# Variants of a minibinder against a YlbF family regulator

The target is a YlbF family regulator from Eubacteriales.

Target sequence: MSFIDTCTEMLISAIKNGNSYRQYCAALEEIKKTPGLKEQVDELRRLNYQIQNQSTDINLDTALENLDEKMEKLCRIVEVNQFLDAEMALCRQLQEISAAVHQGIYLDIPDLS

Starting binder sequence: MKISLIEFLEIKQWRAYNVFFLIRMAAKRAKINGEELDEEDDEFYRRFPRYGKALSKILKILEAIEEENQ

Here is the predicted structure of the unmutated complex.
């Protein structure tokens, strides 16, 4: 195991002991208490991806309206809102860490002109 | 853990679409509550479909190159 690998494991441990991760895990456990609710959220994640990545032009308006109806229904549920807010906060922390690594390491890439 | 370049980019794409999903849900909640999205989330929400399509095209090109090298 390299020194970089050890530092990476320490960073992961610090994230897992942090407030954002603990709140995400607590919100995840709360949403799981309602049978089928987490699965409905995950179904919408997949549907959102499929609609945005399909190249077909047929019935996109209908598919988007169906997705929007389902999203509106779920976003009224407190456990769903708390879970997705906690997930967003954790995602923002992960993005900040990734940005710090990429900004800290300079790549001397020549000008193409 | 070792993953291929294509696997890595697929994970990045999926995570980006999950952030877009989160922003779509936040937009729905804001509309129901009569609130507005903040400026950064609103700009991302407007731009993301183009970014997602561009990333999908890059992944398809990389997959084709990988198959040729088999």
């Amino acid at each position: 195991m390299s020194f970089i690998d050890t530092c990476t494991e320490m960073l992961i441990s610090a994230i897992k002991n942090g407030n954002s991760y603990r709140q995400y895990c607590a919100a995840l456990e709360e949403i799981k208490k309602t049978p089928g609710l987490k699965e409905q959220v995950d179904e919408l994640r997949r549907l959102n991806y499929q609609i945005q990545n399909q190249s077909t032009d047929i019935n996109l308006d209908t598919a988007l309206e169906n997705l929007d109806e389902k999203m509106e229904k779920l976003c009224r549920i407190v456990e769903v809102n708390q879970f997705l807010d906690a997930e967003m906060a954790l995602c923002r922390q992960l993005q900040e860490i990734s940005a710090a690594v990429h900004q800290g390491i300079y790549l001397d890439i020549p000008d193409l002109s | 853990m070792k993953i291929s370049l294509i696997e890595f980019l697929e994970i990045k794409q999926w995570r980006a679409y999950n952030v877009f999903f989160l922003i779509r849900m936040a937009a729905k909640r804001a509309k129901i509550n009569g609130e507005e999205l903040d400026e950064e989330d609103d700009e991302f929400y407007r731009r993301f479909p183009r970014y997602g399509k561009a990333l999908s095209k890059i992944l398809k090109i990389l997959e084709a190159i990988e198959e040729e090298n088999q």

Every structure and binding outcome described here is computed, not measured.

## Round 1: Phe22, Ala24 and Glu29

The binder takes phenylalanine in place of Leu22, alanine in place of Arg24 and glutamate in place of Arg29. Predicted affinity is far lower than for the start, and the complex cannot be modelled reliably. Losing the arginines' salt bridges to target Asp68 and Asp85 may contribute.

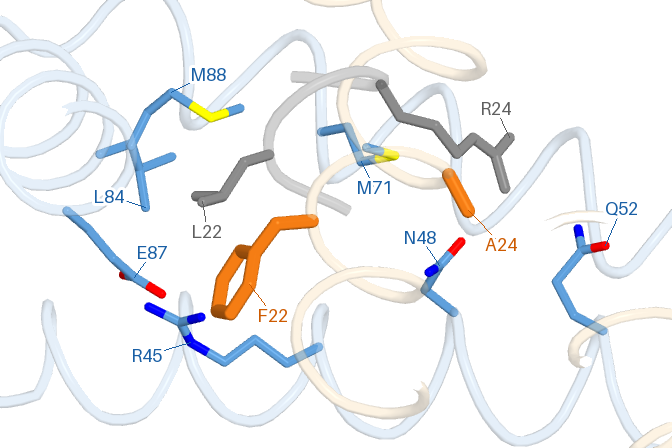
Phe22 and Ala24 overlaid on the earlier pose near target Asn48, Met71 and Leu84, with old side chains gray, new ones orange and target residues blue. Dashes in these pictures mark polar contacts in a single prediction; the text counts only contacts that most of the models share.

## Round 2: Asn21, Tyr24 and Glu32

With asparagine in place of Phe21, tyrosine in place of Arg24 and glutamate in place of Ile32, predicted affinity is again far lower, with no dependable pose. Phe21 lies against target Leu44, Met71 and Leu84, a greasy surface that probably suits asparagine poorly, though the other edits may matter too.

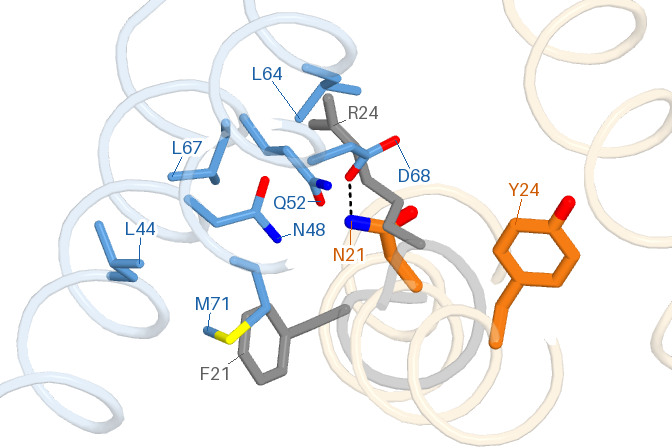
Asn21 and Tyr24 near target Leu44, Asn48 and Asp68.

## Round 3: Asn48

Asparagine in place of the binder's Phe48 leaves predicted affinity about the same. Neither side chain holds a steady contact with the target, which may explain the tolerance. The start remains the best design so far.

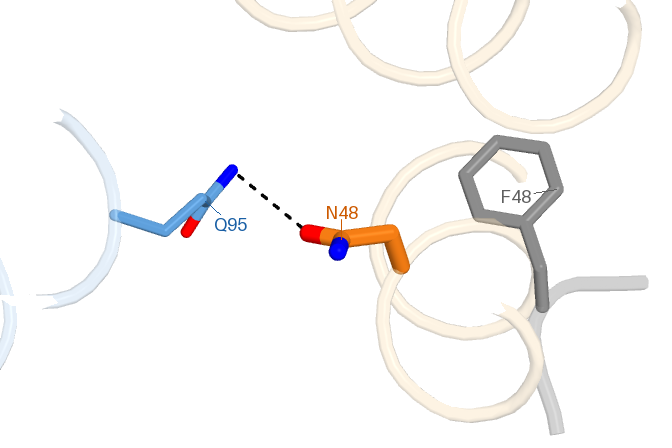
Binder Asn48 near target Gln95, with the old binder overlaid on the new pose.

## Round 4: Phe25 and Ile42

Phenylalanine in place of Met25 and isoleucine in place of Asp42 give higher predicted affinity, and both are kept. The ring retains methionine's contacts with target Met71, Leu74, Cys75 and Leu84 and also reaches Val80. Binder position 42 makes no lasting contact, so fuller hydrophobic packing is the likelier explanation, although the edits are not separated.

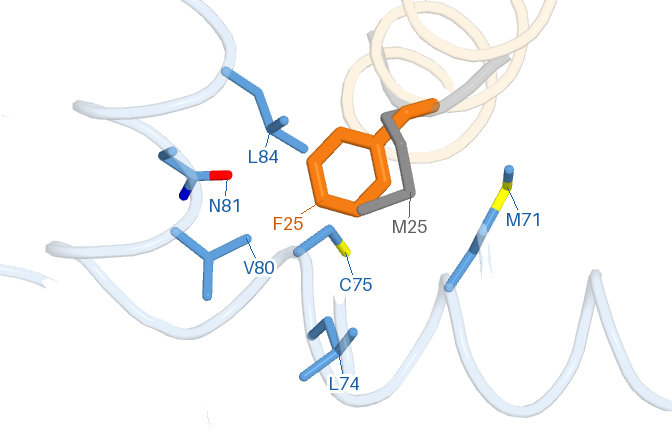
Phe25 among target Met71, Leu74, Val80 and Leu84.

## Round 5: His21, Met22 and Asn56

Next come histidine in place of Phe21, methionine in place of Leu22 and asparagine in place of Ser56. Predicted affinity is far lower than for the best design so far, and the binder's placement is uncertain. Phe21 and Leu22 both meet target Leu84, while Ser56 hydrogen-bonds to target Asn53. A polar ring in that hydrophobic cluster is one plausible cost.

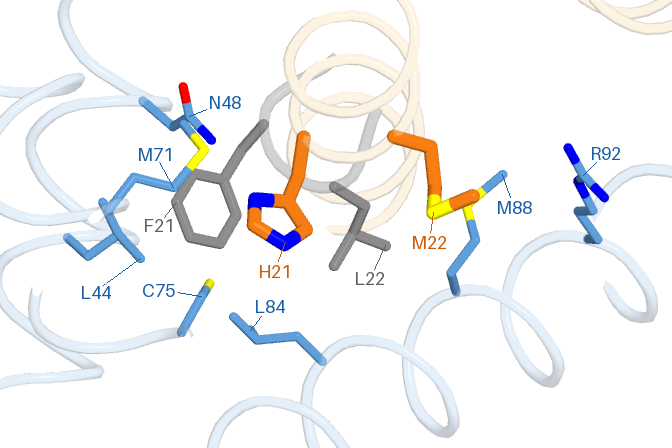
His21 and Met22 near target Leu44, Leu84 and Met88.

## Round 6: Val20, Val23 and Asn48

With valine in place of Phe20, valine in place of Ile23 and asparagine in place of Phe48, predicted affinity is higher, and all three carry forward. Val20 still touches target Gln52, Val23 gives up target Met88, and binder Asn48 only grazes target Gln95. The backbone of binder Phe44 now hydrogen-bonds to Gln95, perhaps because the smaller residues let the second helix settle differently.

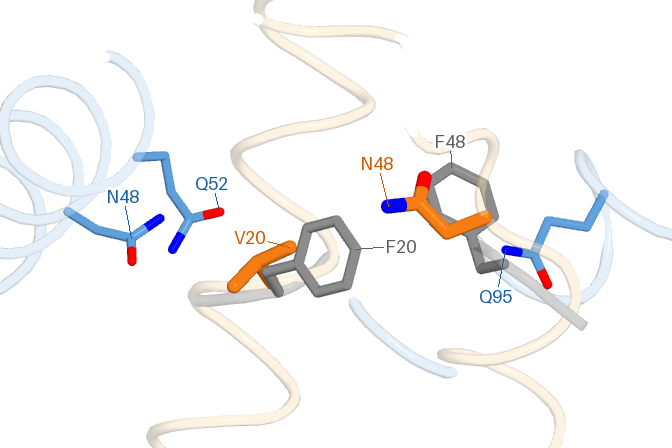
Binder Val20 and Asn48 with target Asn48, Gln52 and Gln95.

## Round 7: Asn13, Met20 and Leu41

Asparagine in place of Gln13, methionine in place of Val20 and leucine in place of Asp41 make predicted affinity much lower. Met20 keeps the contact with target Gln52, but Gln13's hydrogen bond to target Tyr49 and Asp41's salt bridge to target Arg92 disappear. Binder Phe44 also loses contacts, suggesting a loosened second helix.

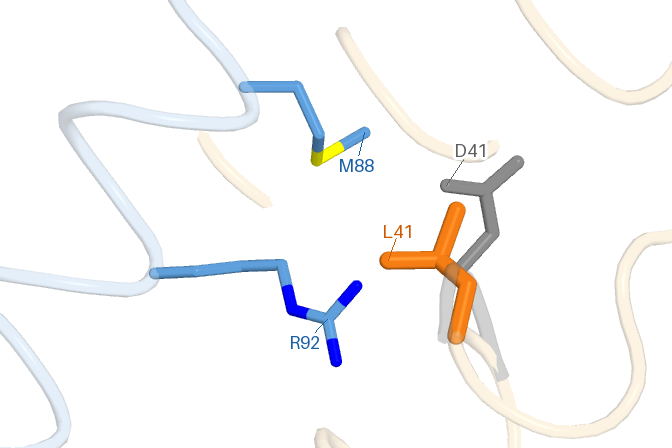
Leu41 beside target Met88 and Arg92.

## Round 8: Leu21, Leu26 and Tyr44

This variant has leucine in place of Phe21, leucine in place of Ala26 and tyrosine in place of Phe44. Its predicted affinity is far lower, and no trustworthy pose emerges to explain why. Both original rings are well engaged, Phe21 around target Leu44 and Leu84, and Phe44 against target Met88, Cys91, Arg92 and Gln95.

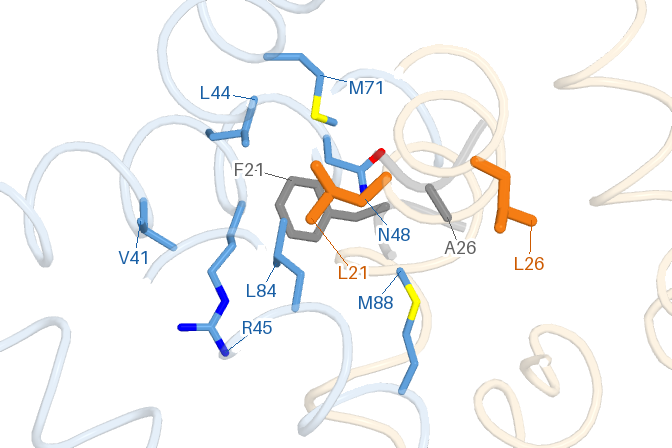
Leu21 and Leu26 near target Leu44, Leu84 and Met88.

## Round 9: Thr25, Thr29 and His53

With threonine in place of Phe25, threonine in place of Arg29 and histidine in place of Lys53, predicted affinity is far lower. Thr25 falls short of target Leu74 and Val80, and Thr29 loses the bonds to target Asn81 and Asp85. Lys53's hydrogen bond to target Gln54 also goes, so the cost may be shared.

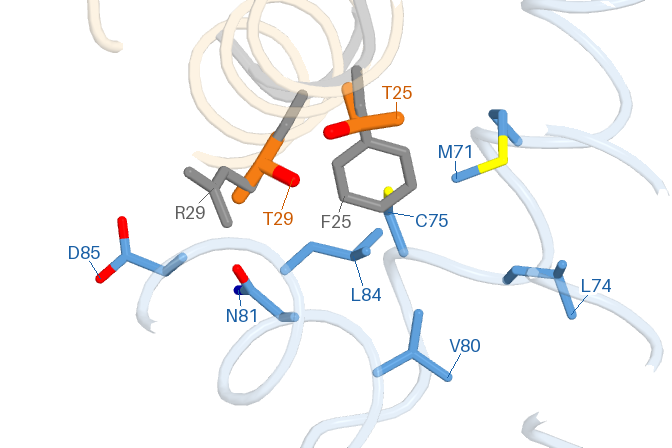
Thr25 and Thr29 near target Val80, Asn81 and Asp85.

## Round 10: Leu18 and Ile25

Leucine in place of Asn18 and isoleucine in place of Phe25 yield much lower predicted affinity and no reliable complex. Leucine cannot reproduce Asn18's hydrogen bonds to target Arg45 and Glu87, and branched isoleucine may fill the ring's site poorly.

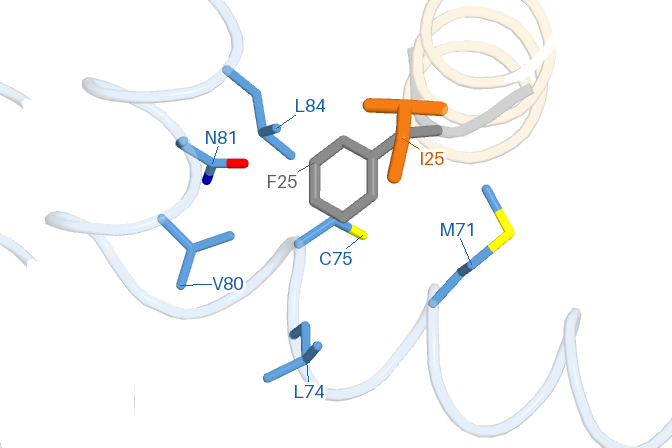
Ile25 near target Met71, Leu74 and Val80.

## Round 11: Phe19

Phenylalanine in place of Val19 lowers predicted affinity. Valine only brushes target Gln95, whereas the ring lies against Met88, Cys91, Arg92 and Gln95. Binder Phe44 already uses that surface and binder Asp41 loses its contact with Met88, so the added bulk may crowd the second helix.

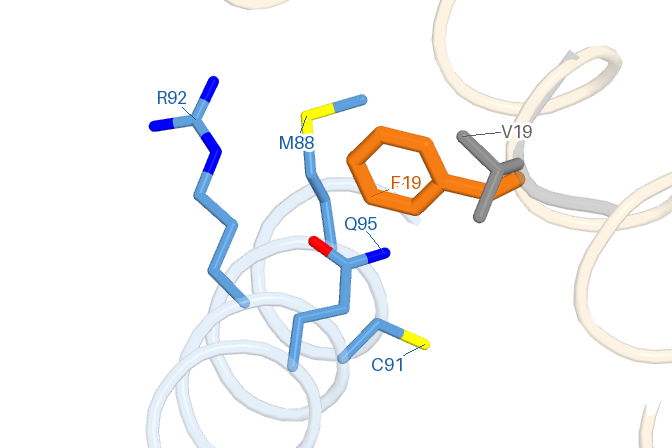
Phe19 with target Met88, Cys91, Arg92 and Gln95.

## Round 12: Asn29

With asparagine in place of Arg29 as the only edit, predicted affinity is far lower. Asparagine still hydrogen-bonds to target Asn81, but loses the salt bridge to Asp85 and the packing against Cys75. Arginine's charge and reach both seem to matter, consistent with rounds 1 and 9.

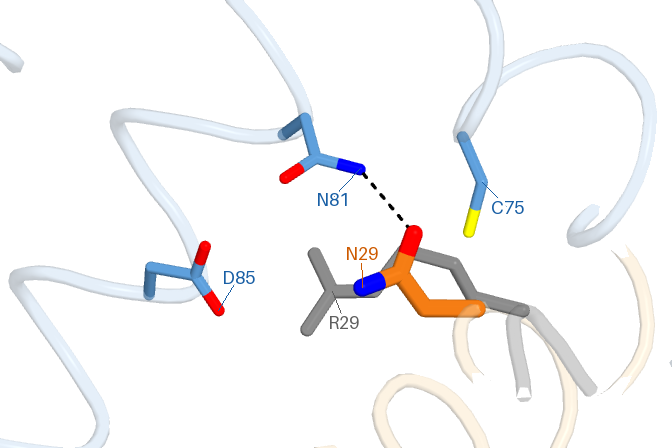
Asn29 with target Cys75, Asn81 and Asp85.

## Round 13: Phe22

Phenylalanine in place of Leu22, now on its own, gives far lower predicted affinity and no credible pose. Leucine fits among target Leu84, Glu87 and Met88, where a rigid ring is probably too large. This edit could have sufficed for the loss in round 1.

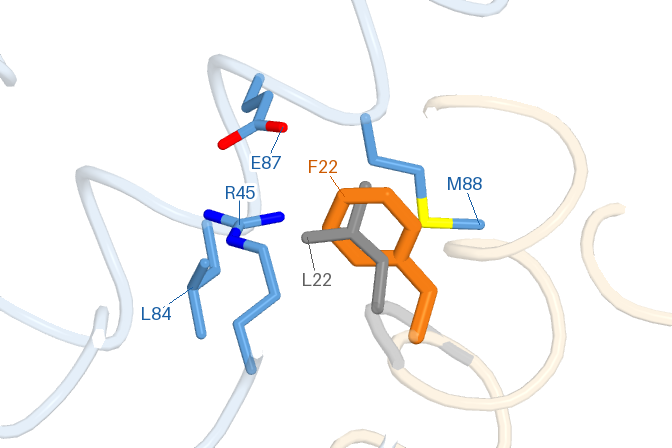
Phe22 near target Leu84, Glu87 and Met88.

## Round 14: Trp25, Gln48 and Glu49

The binder takes tryptophan in place of Phe25, glutamine in place of Asn48 and glutamate in place of Pro49. Predicted affinity is higher, making this the best design so far. Tryptophan keeps phenylalanine's hydrophobic partners and adds a hydrogen bond to target Asn81. Gln48 and Glu49 only skim target Gln95 and Gln52, though removing a proline may steady the second helix.

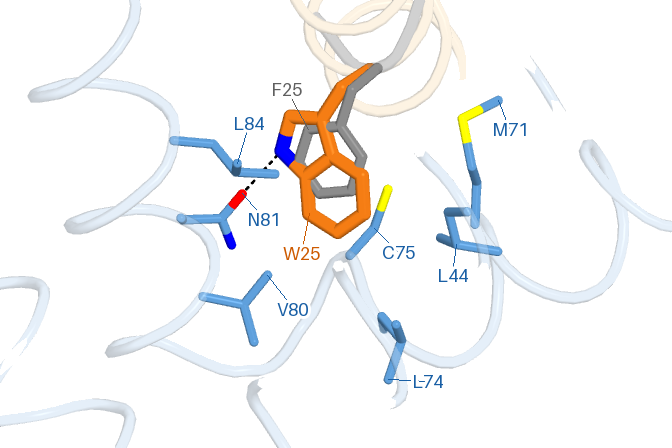
Trp25 among target Met71, Val80, Asn81 and Leu84.

## Round 15: Phe25

Putting phenylalanine back in place of Trp25 makes predicted affinity higher still, and the edit is kept. The hydrogen bond to target Asn81 goes while the hydrophobic contacts stay, so the smaller ring presumably fits more comfortably. The gain in round 14 therefore appears to belong to Gln48, Glu49 or both.

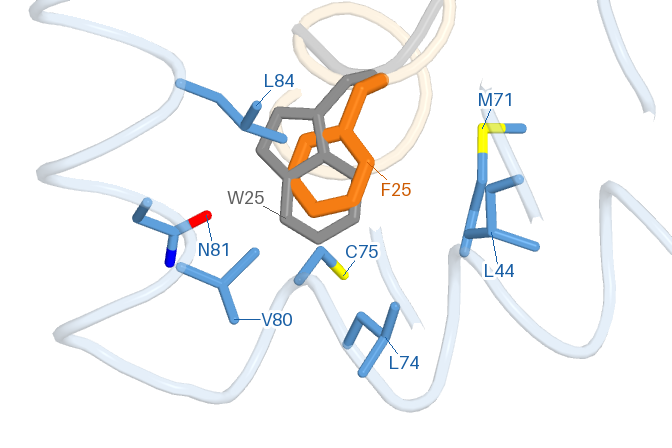
Phenylalanine in place of Trp25 among target Met71, Val80, Asn81 and Leu84.

## Round 16: Ala13, Val22 and Leu29

With alanine in place of Gln13, valine in place of Leu22 and leucine in place of Arg29, predicted affinity is far lower than for the best design so far. Ala13 loses the hydrogen bonds to target Tyr49 and Asn53, and Val22 no longer reaches target Glu87. Leu29 cannot pair with target Asp85, probably a serious loss given round 12.

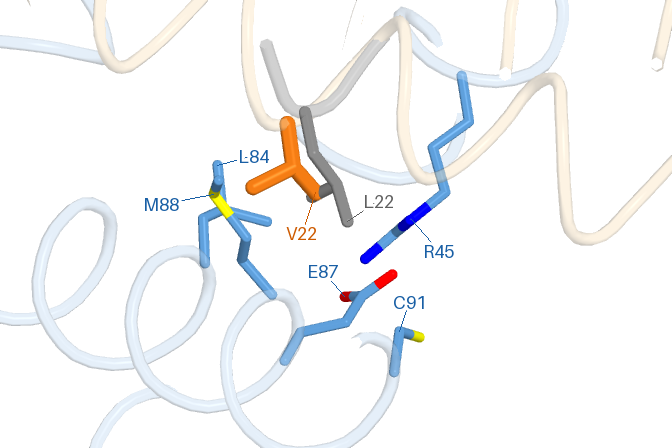
Val22 near target Leu84, Glu87 and Met88.

## Round 17: His25, Lys32 and His41

Histidine in place of Phe25, lysine in place of Ile32 and histidine in place of Asp41 leave predicted affinity much lower. Of the ring's target partners, His25 keeps only Cys75, and His41 drops the salt bridge to target Arg92. A new bridge from Lys32 to target Glu72 evidently does not compensate.

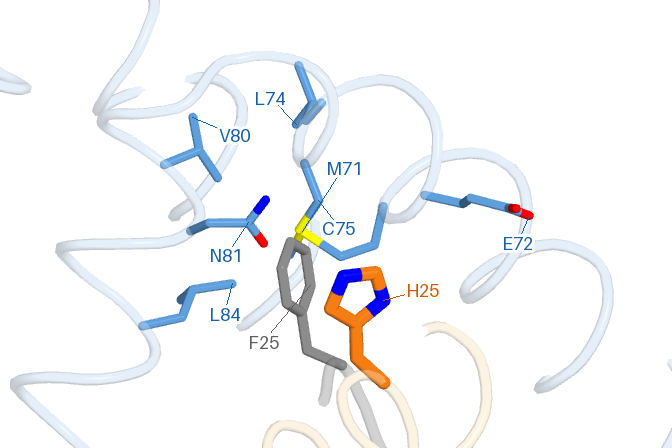
His25 near target Met71, Cys75 and Leu84.

## Round 18: Asn17

For asparagine in place of Tyr17, predicted affinity is lower. The backbone hydrogen bond to target Asn48 survives and a bond to Gln52 appears, but contact with Asn53 is lost. The broad ring likely covers this surface better than a small amide.

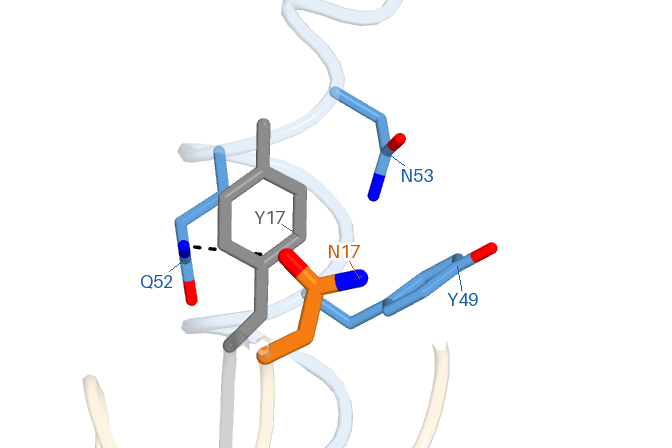
Asn17 with target Tyr49, Gln52 and Asn53.

## Round 19: Asp18 and Tyr25

Aspartate in place of Asn18 and tyrosine in place of Phe25 give far lower predicted affinity. Asp18 forms a salt bridge with target Arg45 but sits close to the like charge of Glu87. Tyr25 keeps the ring's packing and adds hydrogen bonds to target Asn81 and the backbone of Leu74 and Cys75. Charge repulsion or the cost of burying a hydroxyl may outweigh these bonds.

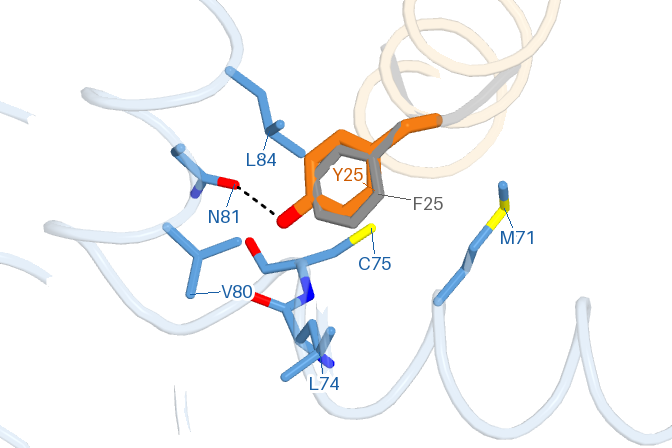
Tyr25 among target Leu74, Cys75 and Asn81.

## The final design and what the target wants

The best design overall comes from round 15, with far higher predicted affinity than the start and a confidently modelled interface. It carries Val20, Val23, Phe25, Ile42, Gln48 and Glu49.

Final binder sequence: MKISLIEFLEIKQWRAYNVVFLVRFAAKRAKINGEELDEEDIEFYRRQERYGKALSKILKILEAIEEENQ

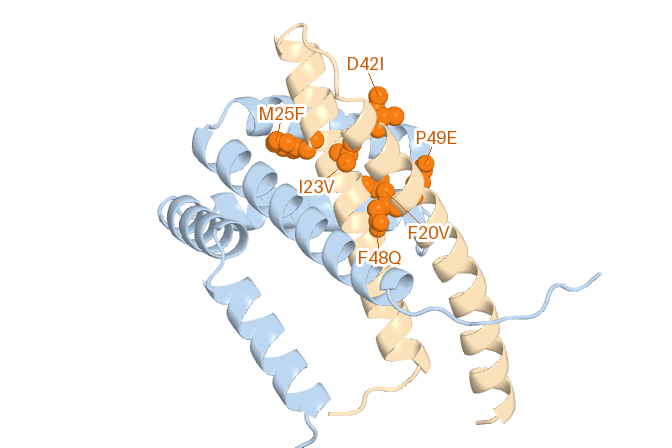
The final complex, with the target pale blue, the binder pale orange and side chains that differ from the start as orange spheres.

The predictions favor a hydrophobic core on the binder's first helix: Phe21 against target Leu44 and Leu84, Leu22 against Leu84 and Met88, and Phe25 among Met71, Leu74, Cys75 and Val80. Single edits support leucine over phenylalanine at 22, phenylalanine over tryptophan at 25 and, along the helix, tyrosine over asparagine at 17.

Around that core they favor matched polar partners, most clearly binder Arg29 with target Asn81 and Asp85. Binder Gln13, Asn18 and Asp41, which bond to target Tyr49, Arg45 and Arg92 respectively, also look worth keeping, although the evidence for them, as for Phe21, comes from combined edits. On the second helix, glutamine at 48 and glutamate at 49 are favored together despite little contact.

The predictions argue against aromatic bulk at 19 or 22 and a short neutral residue at 29, and more tentatively against small or polar residues at 21 and 25 or an acid at 18. An added contact or hydrogen bond does not by itself mean higher predicted affinity.